# Notebook: a nanobody against the flagellar protein FliT

The target is FliT from Halomonas, a flagellar protein. The binder is a nanobody of 117 residues. Both chains are numbered sequentially as shown, so antibody numbering schemes do not apply.

Target sequence: MSAHLKGDAEAPVDRQALLLAAYESLMNASRRMLVSAEAGDWEALIEQEADYLVRVERIKRMDAQQPLDDGAAARKAALLEQILEQDLEVRRRLVERREELGRLIGSSRRQQALSRAYGPQQGGMPIDAAHRFGPPEP
Starting design: QVQLVESGGGLVQAGGSLRLSCAASGISIDDYLMAWYRQDPGKQRALVARITLLGSTYYDDSVKGRFTISRDNAKNTVHLQMNSLKPEDTAVYYCNAVDPETYRDYWGQGTQVTVSS

Predicted starting complex, target first:
């Protein structure tokens, strides 16, 4: 396994070091998404999340191709824990934004007119599409 | 267009110090594994020092304690501080950047370091 990589990668470090660096790169990408979410830059966040998901799949495939020693596995686990924490906060802010938009749309003049026609049916069904498709739609 | 431009090489007496710099353009070094390599005439390039995206470092045994790699992401530069230089450190030094997800890499043109006895 590892012998092939040395011949192909004249300059780069070993495959374990490259995999850990790839997880560091993913952590940077997750942090950029969090910065965008904190700033309310939803257009940037949507683009970043699309790219992020592609990178997650690539890194999963890289990870599946090689074992890690105990030290590298511990480092990977620490990185993943931090990434998860950042991703959960990004998702929390996305859900909050989607709920805010739903309240604004629901209070429109047209929506209020329809509500009067059918009476107050306020305990309605939540719209729960965000978790089915990953990031919310623009 | 990606460019890595090394500077800071030259002639120095044994025991002296030099500081190499690598200025990157066309990429943000934030996302790259950065390294210094050196090449003796007629030999392959050998890794001298490496610094990860988050700042973890590796050094070849021959330079540990004497050389320090660092990154300045705000200025998009990487440095190699070389102390206690020996004639054996004489080589062309190259800056290298590797995208750890795609393995795409970039090289500078190199800077000559010559350590006189």
């Amino acid at each position: 396994m590892s012998a092939h990589l040395k011949g192909d990668a004249e300059a780069p470090v070993d495959r374990q070091a490259l995999l850990l660096a790839a997880y560091e790169s993913l952590m940077n990408a997750s942090r950029r998404m969090l910065v965008s979410a904190e700033a309310g830059d939803w257009e940037a966040l949507i683009e970043q999340e699309a790219d992020y998901l592609v990178r997650v799949e690539r890194i999963k495939r890289m990870d599946a191709q090689q074992p890690l020693d105990d030290g590298a596995a511990a480092r990977k686990a620490a990185l993943l824990e931090q990434i998860l924490e950042q991703d959960l906060e990004v998702r929390r802010r996305l859900v909050e934004r989607r709920e805010e938009l739903g309240r604004l749309i629901g209070s429109s003049r047209r929506q209020q007119a329809l509500s009067r026609a059918y009476g107050p049916q306020q305990g309605g069904m939540p719209i729960d599409a965000a978790h089915r498709f990953g990031p919310p739609e623009p | 267009q990606v460019q890595l431009v090394e500077s800071g090489g030259g002639l120095v007496q044994a025991g002296g110090s030099l500081r190499l710099s690598c200025a990157a353009s066309g990429i943000s070094i934030d996302d790259y594994l950065m390294a210094w390599y050196r090449q003796d005439p007629g030999k392959q390039r050998a890794l001298v020092a490496r610094i990860t995206l988050l700042g973890s470092t590796y050094y070849d045994d021959s330079v540990k304690g004497r050389f320090t790699i660092s990154r300045d992401n705000a200025k998009n530069t990487v440095h190699l501080q070389m102390n206690s230089l020996k004639p054996e450190d004489t080589a062309v030094y190259y800056c290298n950047a590797v995208d750890p997800e795609t393995y795409r890499d970039y090289w500078g043109q190199g800077t000559q370091v010559t350590v006189s006895s």

Every structure and binding effect below, however plausible, is computed, not measured.

## The site

The binder sits mainly on target helices. One patch is small and apolar (A17, L18, A21, A22), with M27 and M62 nearby. Around it lie acidic D14 and E24, polar S25 and N28, and basic R15, R32, R55, R58 and R75. A loop adds K6 and G7.

In the starting model, CDR1 offers D30 and D31, the latter in a salt bridge with target R32. In CDR2, T52, L53 and L54 all hydrogen-bond to target E24, the two leucines through their backbones. In CDR3, P100 rests on A21 and A22, E101 forms salt bridges with R55 and R58, and Y103 lies against L18 and M62. This design is the first template. Each step is compared with the current template, and replaces it only if predicted to bind better.

## Step 1: R50V/P100D/Y103S

Adding R50V/P100D/Y103S to the binder should make binding much weaker. R50 grazes target A17, P100 covers A21 and A22, and Y103 covers L18 and M62. With the replacements, the model finds no reliable placement, so the new contacts are unknown. A likely factor is D100, which would set a charge against two alanines. The template is unchanged.

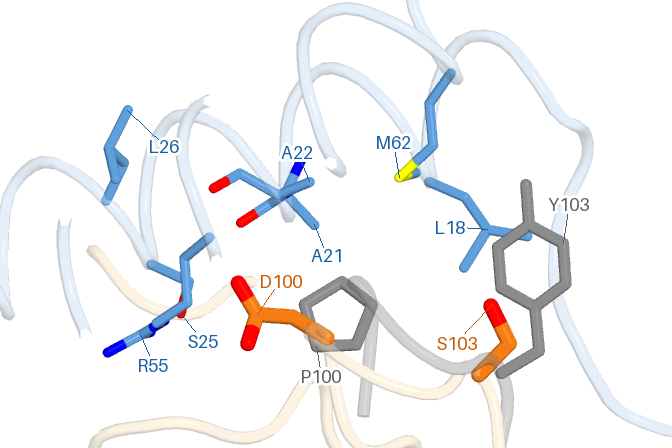
P100D and Y103S near target residues L18, A21, A22 and M62, superposed on the template's pose, with old side chains gray, new ones orange and the target's blue. Each close-up shows one of several predicted models, with close polar atoms joined by dashes; the description keeps to bonds found in a majority of the models.

## Step 2: L54N/E101D

One would expect the L54N/E101D variant, compared with the template, to bind the target far more weakly. L54 packs against target E24 and M27; E101 pairs with R55 and R58 and hydrogen-bonds to S25. No trustworthy pose emerges for the pair. D101 keeps the negative charge on a shorter side chain, and N54 trades an apolar group for a polar one, but neither change clearly explains so large a drop. The template stays.

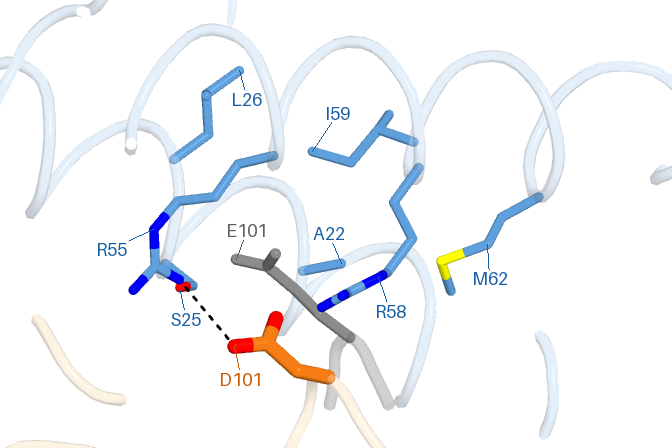
E101D beside target residues A22, S25, R55 and R58.

## Step 3: T52S/L54N

Evaluated T52S/L54N. This binder is predicted to bind far more weakly than the template. T52 hydrogen-bonds to target E24, and its neighbour L54 packs on E24 and M27. The model again fails to settle on an interface. Serine retains threonine's hydroxyl, so the loss of L54's apolar surface may matter more, though the two effects cannot be separated here. Neither replacement is kept.

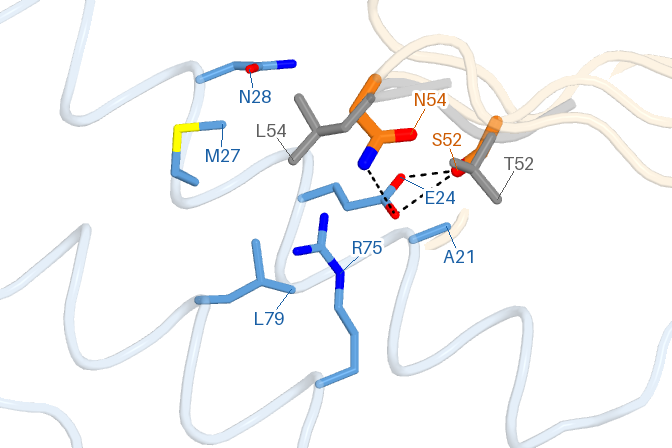
T52S and L54N beside target residues E24, M27 and N28.

## Step 4: L54N/E101D/Y103E

Next to the template, the L54N/E101D/Y103E variant is predicted to bind the target better. N54 keeps the backbone hydrogen bond to E24 and gains one to N28, while losing M27. D101 keeps S25 and the salt bridge with R55, and its backbone now bonds to R58. E103 still packs on L18 but leaves M62. The pose shifts, bringing R50 onto A17 and T52 onto E24, while D30 loses N28.

Step 2 held the same first two replacements, so Y103E makes the difference in their company. Its negative charge probably suits a target surface rich in arginine. All three are carried forward.

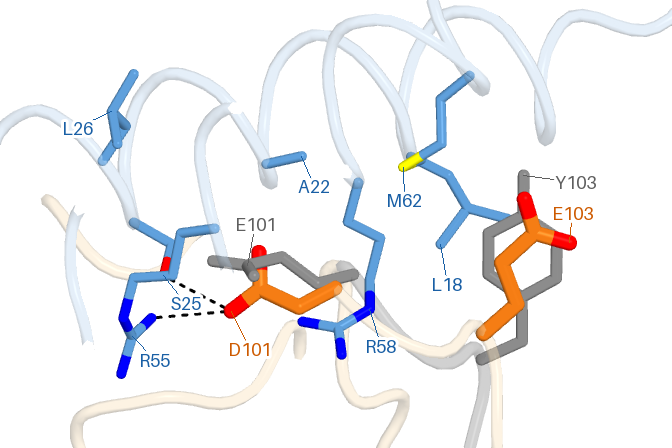
E101D and Y103E beside target residues L18, S25, R55, R58 and M62.

## Step 5: L53F/N54M

Scored the L53F/N54M variant; predicted verdict: strongly detrimental. In the template, L53 packs on target S25 and N54 hydrogen-bonds to N28, while both backbones bond to E24. The variant yields no dependable pose. Methionine's side chain is a poor substitute for asparagine's polar group, which may cost the N28 link; the bulkier F53 may add to the trouble. The template stands.

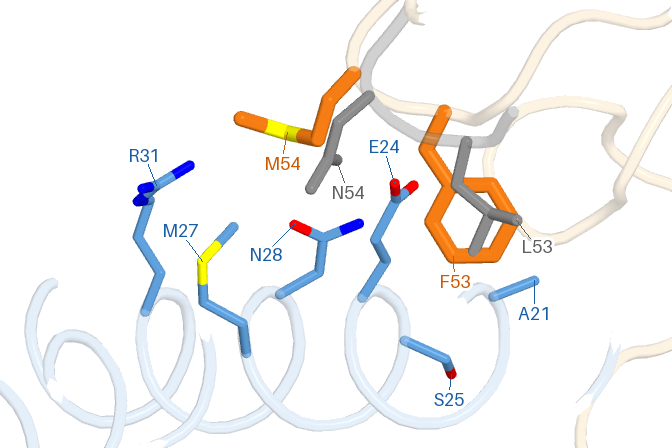
L53F and N54M beside target residues E24, S25, M27 and N28, superposed on the template's pose.

## Step 6: L33I/P100A

L33I/P100A probably impairs binding severely. L33 only grazes target L18, whereas P100 packs on A21 and A22. No convincing placement is found for the variant. Alanine offers less apolar surface than proline, a plausible cost at this patch, but L33I came along and its share is unknown. Both are dropped.

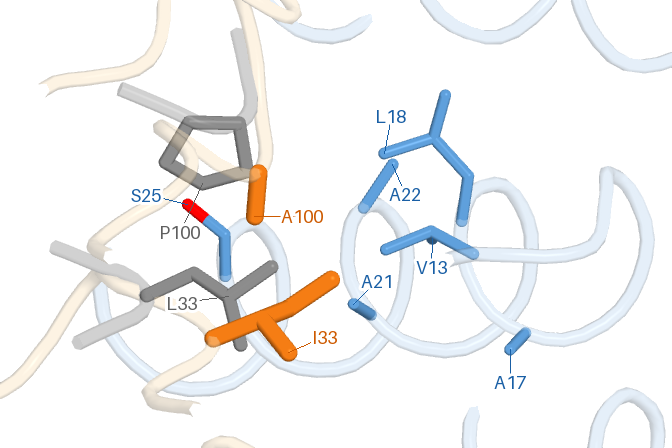
L33I and P100A beside target residues A17, L18, A21 and A22.

## Step 7: P100L/D101E

Adding P100L/D101E to the binder should make binding much weaker. L100 keeps A21 but loses A22. E101 gives up S25 and R55, now pairing with R58, and comes close to target D51. The pose shifts, and D31 picks up a salt bridge with R55. Repulsion between E101 and D51, both negative, may contribute. The template is unchanged.

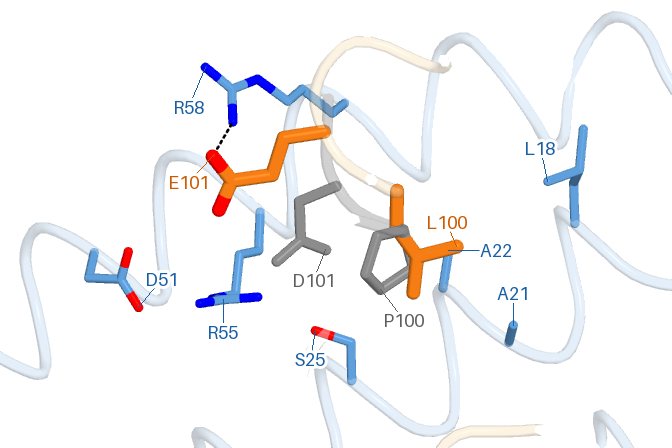
P100L and D101E beside target residues A21, A22, D51, R55 and R58.

## Step 8: L53I/D101T

One would expect the L53I/D101T variant to bind the target about as tightly as the template. I53 keeps its backbone bond to E24 and packs on E24 and S25. T101 loses the salt bridge with R55 and the hydrogen bonds to S25 and R58, packing instead on A22, R58 and I59.

As the pose shifts, R50 loses D14 and A17, and T52 no longer packs on E24. In return, D30 bonds to N28, D31 pairs with R55, and T102 packs on R58. These gains may offset the losses. With no predicted advantage, the replacements are not kept.

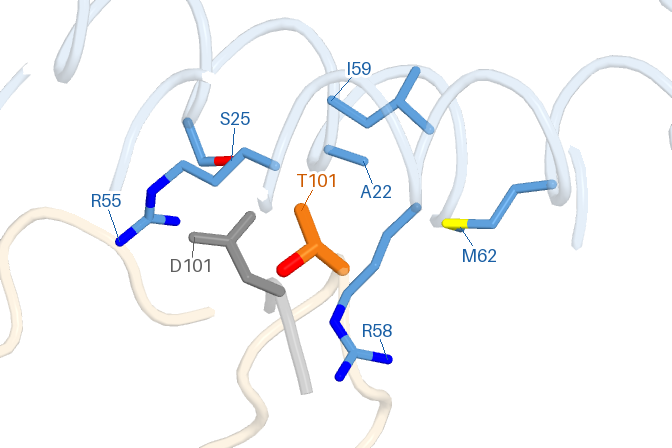
D101T beside target residues A22, S25, R55, R58 and I59.

## Step 9: S56V/R104D

Evaluated S56V/R104D. This binder is predicted to bind more strongly than the template. Yet residue 56 lightly touches target E24 and R75 both before and after, and residue 104 has no steady target contact either way. The contacts therefore do not explain the gain. Removing a positive charge from a loop near target arginines may help, but that is only a guess. Both replacements join the template.

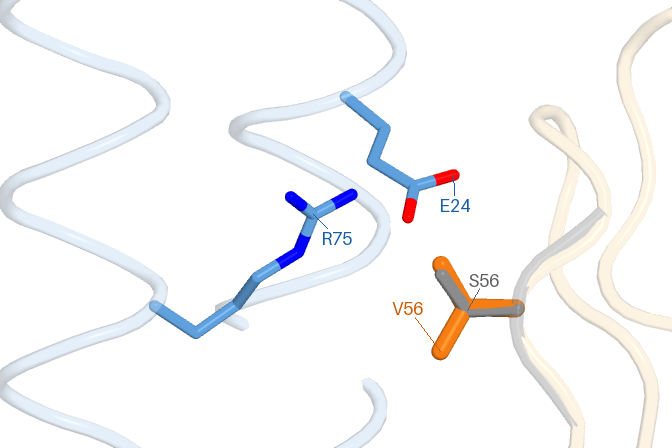
S56V beside target residues E24 and R75, with the old binder superposed on the new pose.

## Step 10: L53V/N54L/V98I

Next to the template, the L53V/N54L/V98I variant is predicted to bind the target worse. V53 and L54 keep their backbone bonds to E24. V53 swaps S25 for E24 in packing, while L54 gains M27 and loses its bond to N28. I98 moves from L18 to V13.

The pose shifts: D31 gains links to N28, R32 and R55, but R50 loses A17, T52 loses its packing on E24, and D101 loses S25. The new charged contacts apparently do not make up for the lost ones. The template stays.

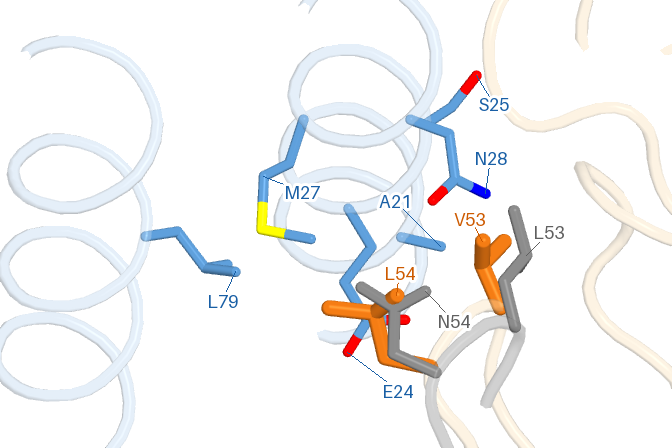
L53V and N54L beside target residues E24, S25, M27 and N28.

## Step 11: L33Y/L53F/D105E

Scored the L33Y/L53F/D105E variant; predicted verdict: strongly detrimental. L33 lightly touches target A17 and L18, L53 packs on S25, and the side chain of D105 hydrogen-bonds to the backbone of G7. The variant has no reliable pose. All three new side chains are larger, so crowding is a reasonable suspicion, but no single one can be blamed. None is retained.

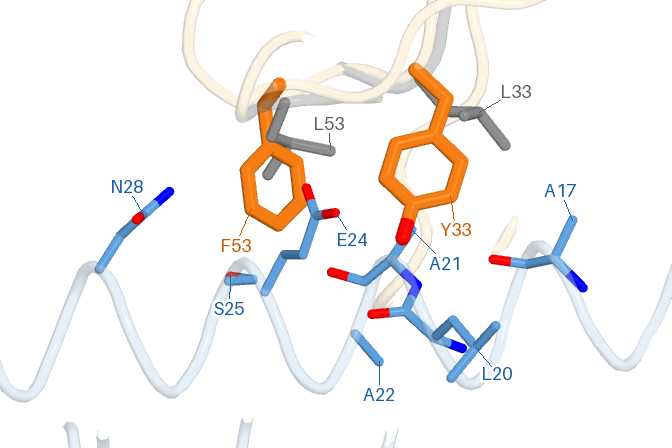
L33Y and L53F beside target residues A17, A21, E24 and S25, superposed on the template's pose.

## Step 12: T52V/E103D

T52V/E103D probably impairs binding severely. T52 hydrogen-bonds to target E24 and packs on it; E103 now forms a salt bridge with R15 while packing on L18. The model cannot place the variant with confidence. Valine lacks the hydroxyl of threonine, and D103 is shorter than E103, so either polar link could suffer. The template is unchanged.

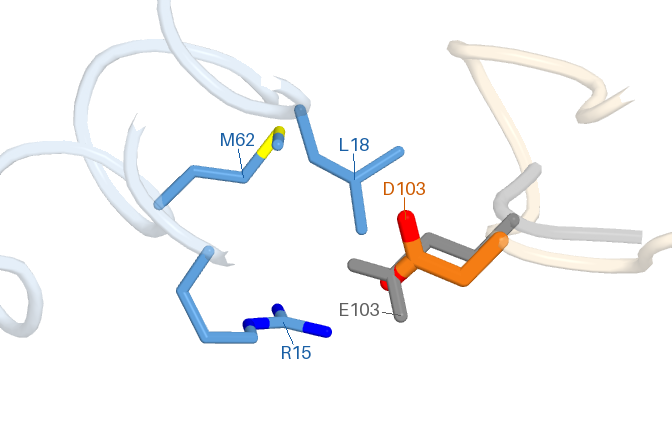
E103D beside target residues R15, L18 and M62, superposed on the template's pose.

## Step 13: T52F/V98W/D101W

Adding T52F/V98W/D101W to the binder should make binding much weaker. T52 bonds to target E24, V98 packs on L18, and D101 engages S25, R55 and R58. No credible interface is predicted afterwards. Three large aromatic rings replace three smaller side chains, which probably fit this close surface poorly. All three are discarded.

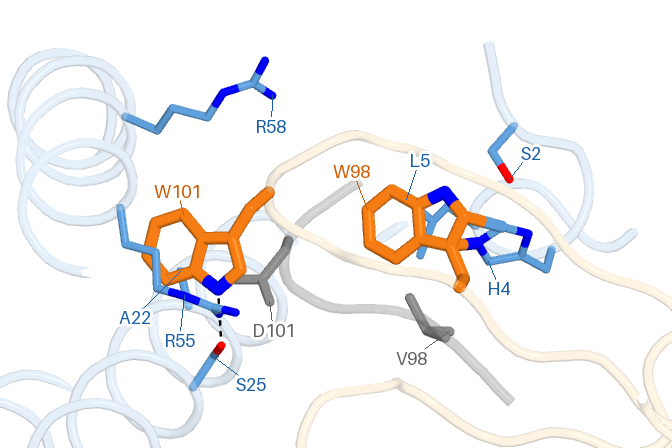
V98W and D101W beside target residues H4, S25, R55 and R58.

## Step 14: D31Y/T52S

One would expect the D31Y/T52S variant, compared with the template, to bind the target more tightly. D31 has no steady contact in this template, and Y31 lightly touches R32. S52 keeps the hydrogen bond to E24 but gives up the packing. An aromatic ring beside arginine is often favorable, though so light a touch hardly accounts for the gain. Neither replacement is isolated; both are carried forward.

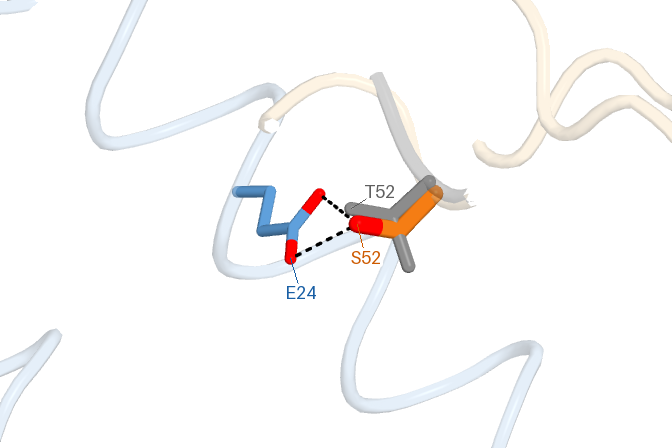
T52S beside target residue E24.

## Step 15: L33I/N54R/V56D

Evaluated L33I/N54R/V56D. This binder is predicted to bind far more weakly than the template. L33 now packs on target A21, N54 bonds to E24 and N28, and V56 grazes E24 and R75. The variant gives no settled pose. D56 would bring a negative charge near E24, a possible penalty, although R75 is also close. The template stays.

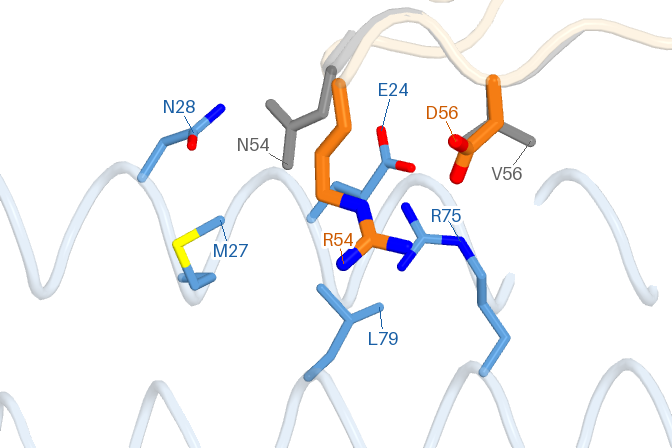
N54R and V56D beside target residues E24, M27, N28 and R75, superposed on the template's pose.

## Step 16: Y31F/P100L

Next to the template, the Y31F/P100L variant is predicted to bind the target far worse. F31 touches R32 as lightly as Y31 did. L100 keeps A21, loses A22 and gains a backbone bond to R58. The pose shifts: E103 pairs with R58, but D101 loses S25. The poorer fit of L100 on the alanines may matter, though these contacts alone do not explain so large a drop. Neither is kept.

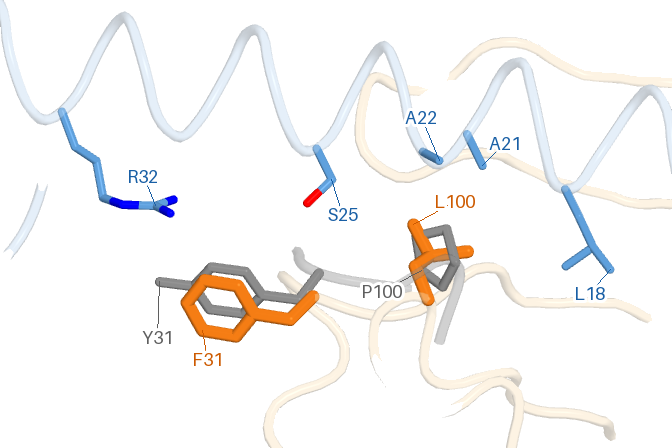
Y31F and P100L beside target residues A21, A22, S25 and R32.

## Step 17: S52P/N54R/D105G

Scored the S52P/N54R/D105G variant; predicted verdict: strongly detrimental. P52 only grazes E24, where S52 had a hydrogen bond. R54 keeps E24 and N28 and adds M27 and a backbone bond to R75. G105 moves from K6 and G7 to light touches on A3, H4 and L5, and L53 loses A21. Proline has no hydroxyl to replace serine's, a likely part of the cost. The template stands.

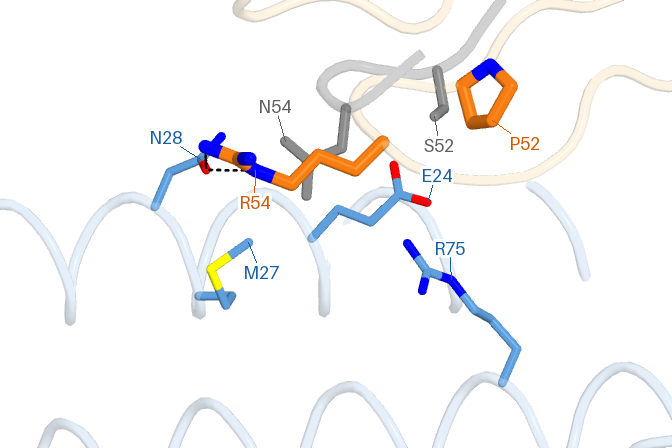
S52P and N54R beside target residues E24, M27, N28 and R75.

## The final design

The best design is the template from step 14, carrying D31Y/T52S/L54N/S56V/E101D/Y103E/R104D. It is predicted to bind far better than the starting design.

Final design: QVQLVESGGGLVQAGGSLRLSCAASGISIDYYLMAWYRQDPGKQRALVARISLNGVTYYDDSVKGRFTISRDNAKNTVHLQMNSLKPEDTAVYYCNAVDPDTEDDYWGQGTQVTVSS

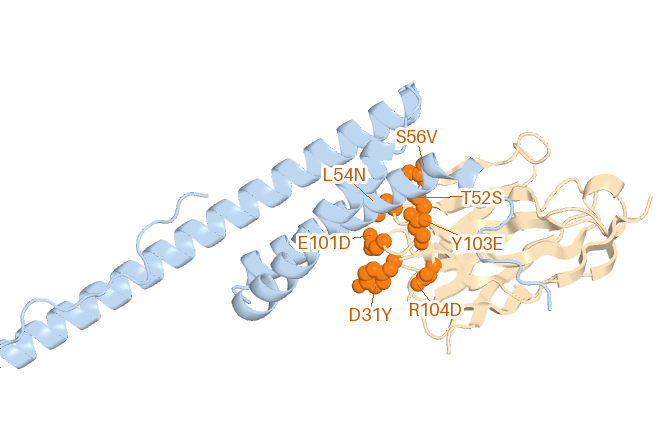
The whole final complex, with the target pale blue, the binder pale orange, and the side chains that differ from the start shown as orange spheres.

## What this target wants from a binder

The predictions favor a compact apolar contact ringed by polar and charged ones. P100 covers target A21 and A22; aspartate, alanine and leucine there all came with large predicted losses, always alongside other replacements. L33 packs on A21, and neither isoleucine nor tyrosine fared well in company.

Around E24, the predictions favor a small hydroxyl side chain at 52 and asparagine at 54, which also reaches N28. Valine, phenylalanine and proline at 52 all appeared in much weaker variants. Serine did too in step 3, so context matters. At 53, leucine holds up best: isoleucine came through level, valine went with a loss, and phenylalanine with two large ones.

Toward the target's arginines, acidic side chains look useful. E103 has the clearest support, since adding it turned a poor pair of replacements into a gain; it meets R15 and L18. D101 meets S25, R55 and R58, but threonine passed without a predicted loss, so its charge is not strictly required. R50 brings the opposite charge to D14, and D105 lies near K6 and G7, though neither was tested alone.

What to avoid, on these predictions, is bulky aromatics at 52, 53, 98 and 101, and changes that break the bond to E24. The benefits at 31, 56 and 104 remain poorly explained by contacts, and would be worth testing one at a time.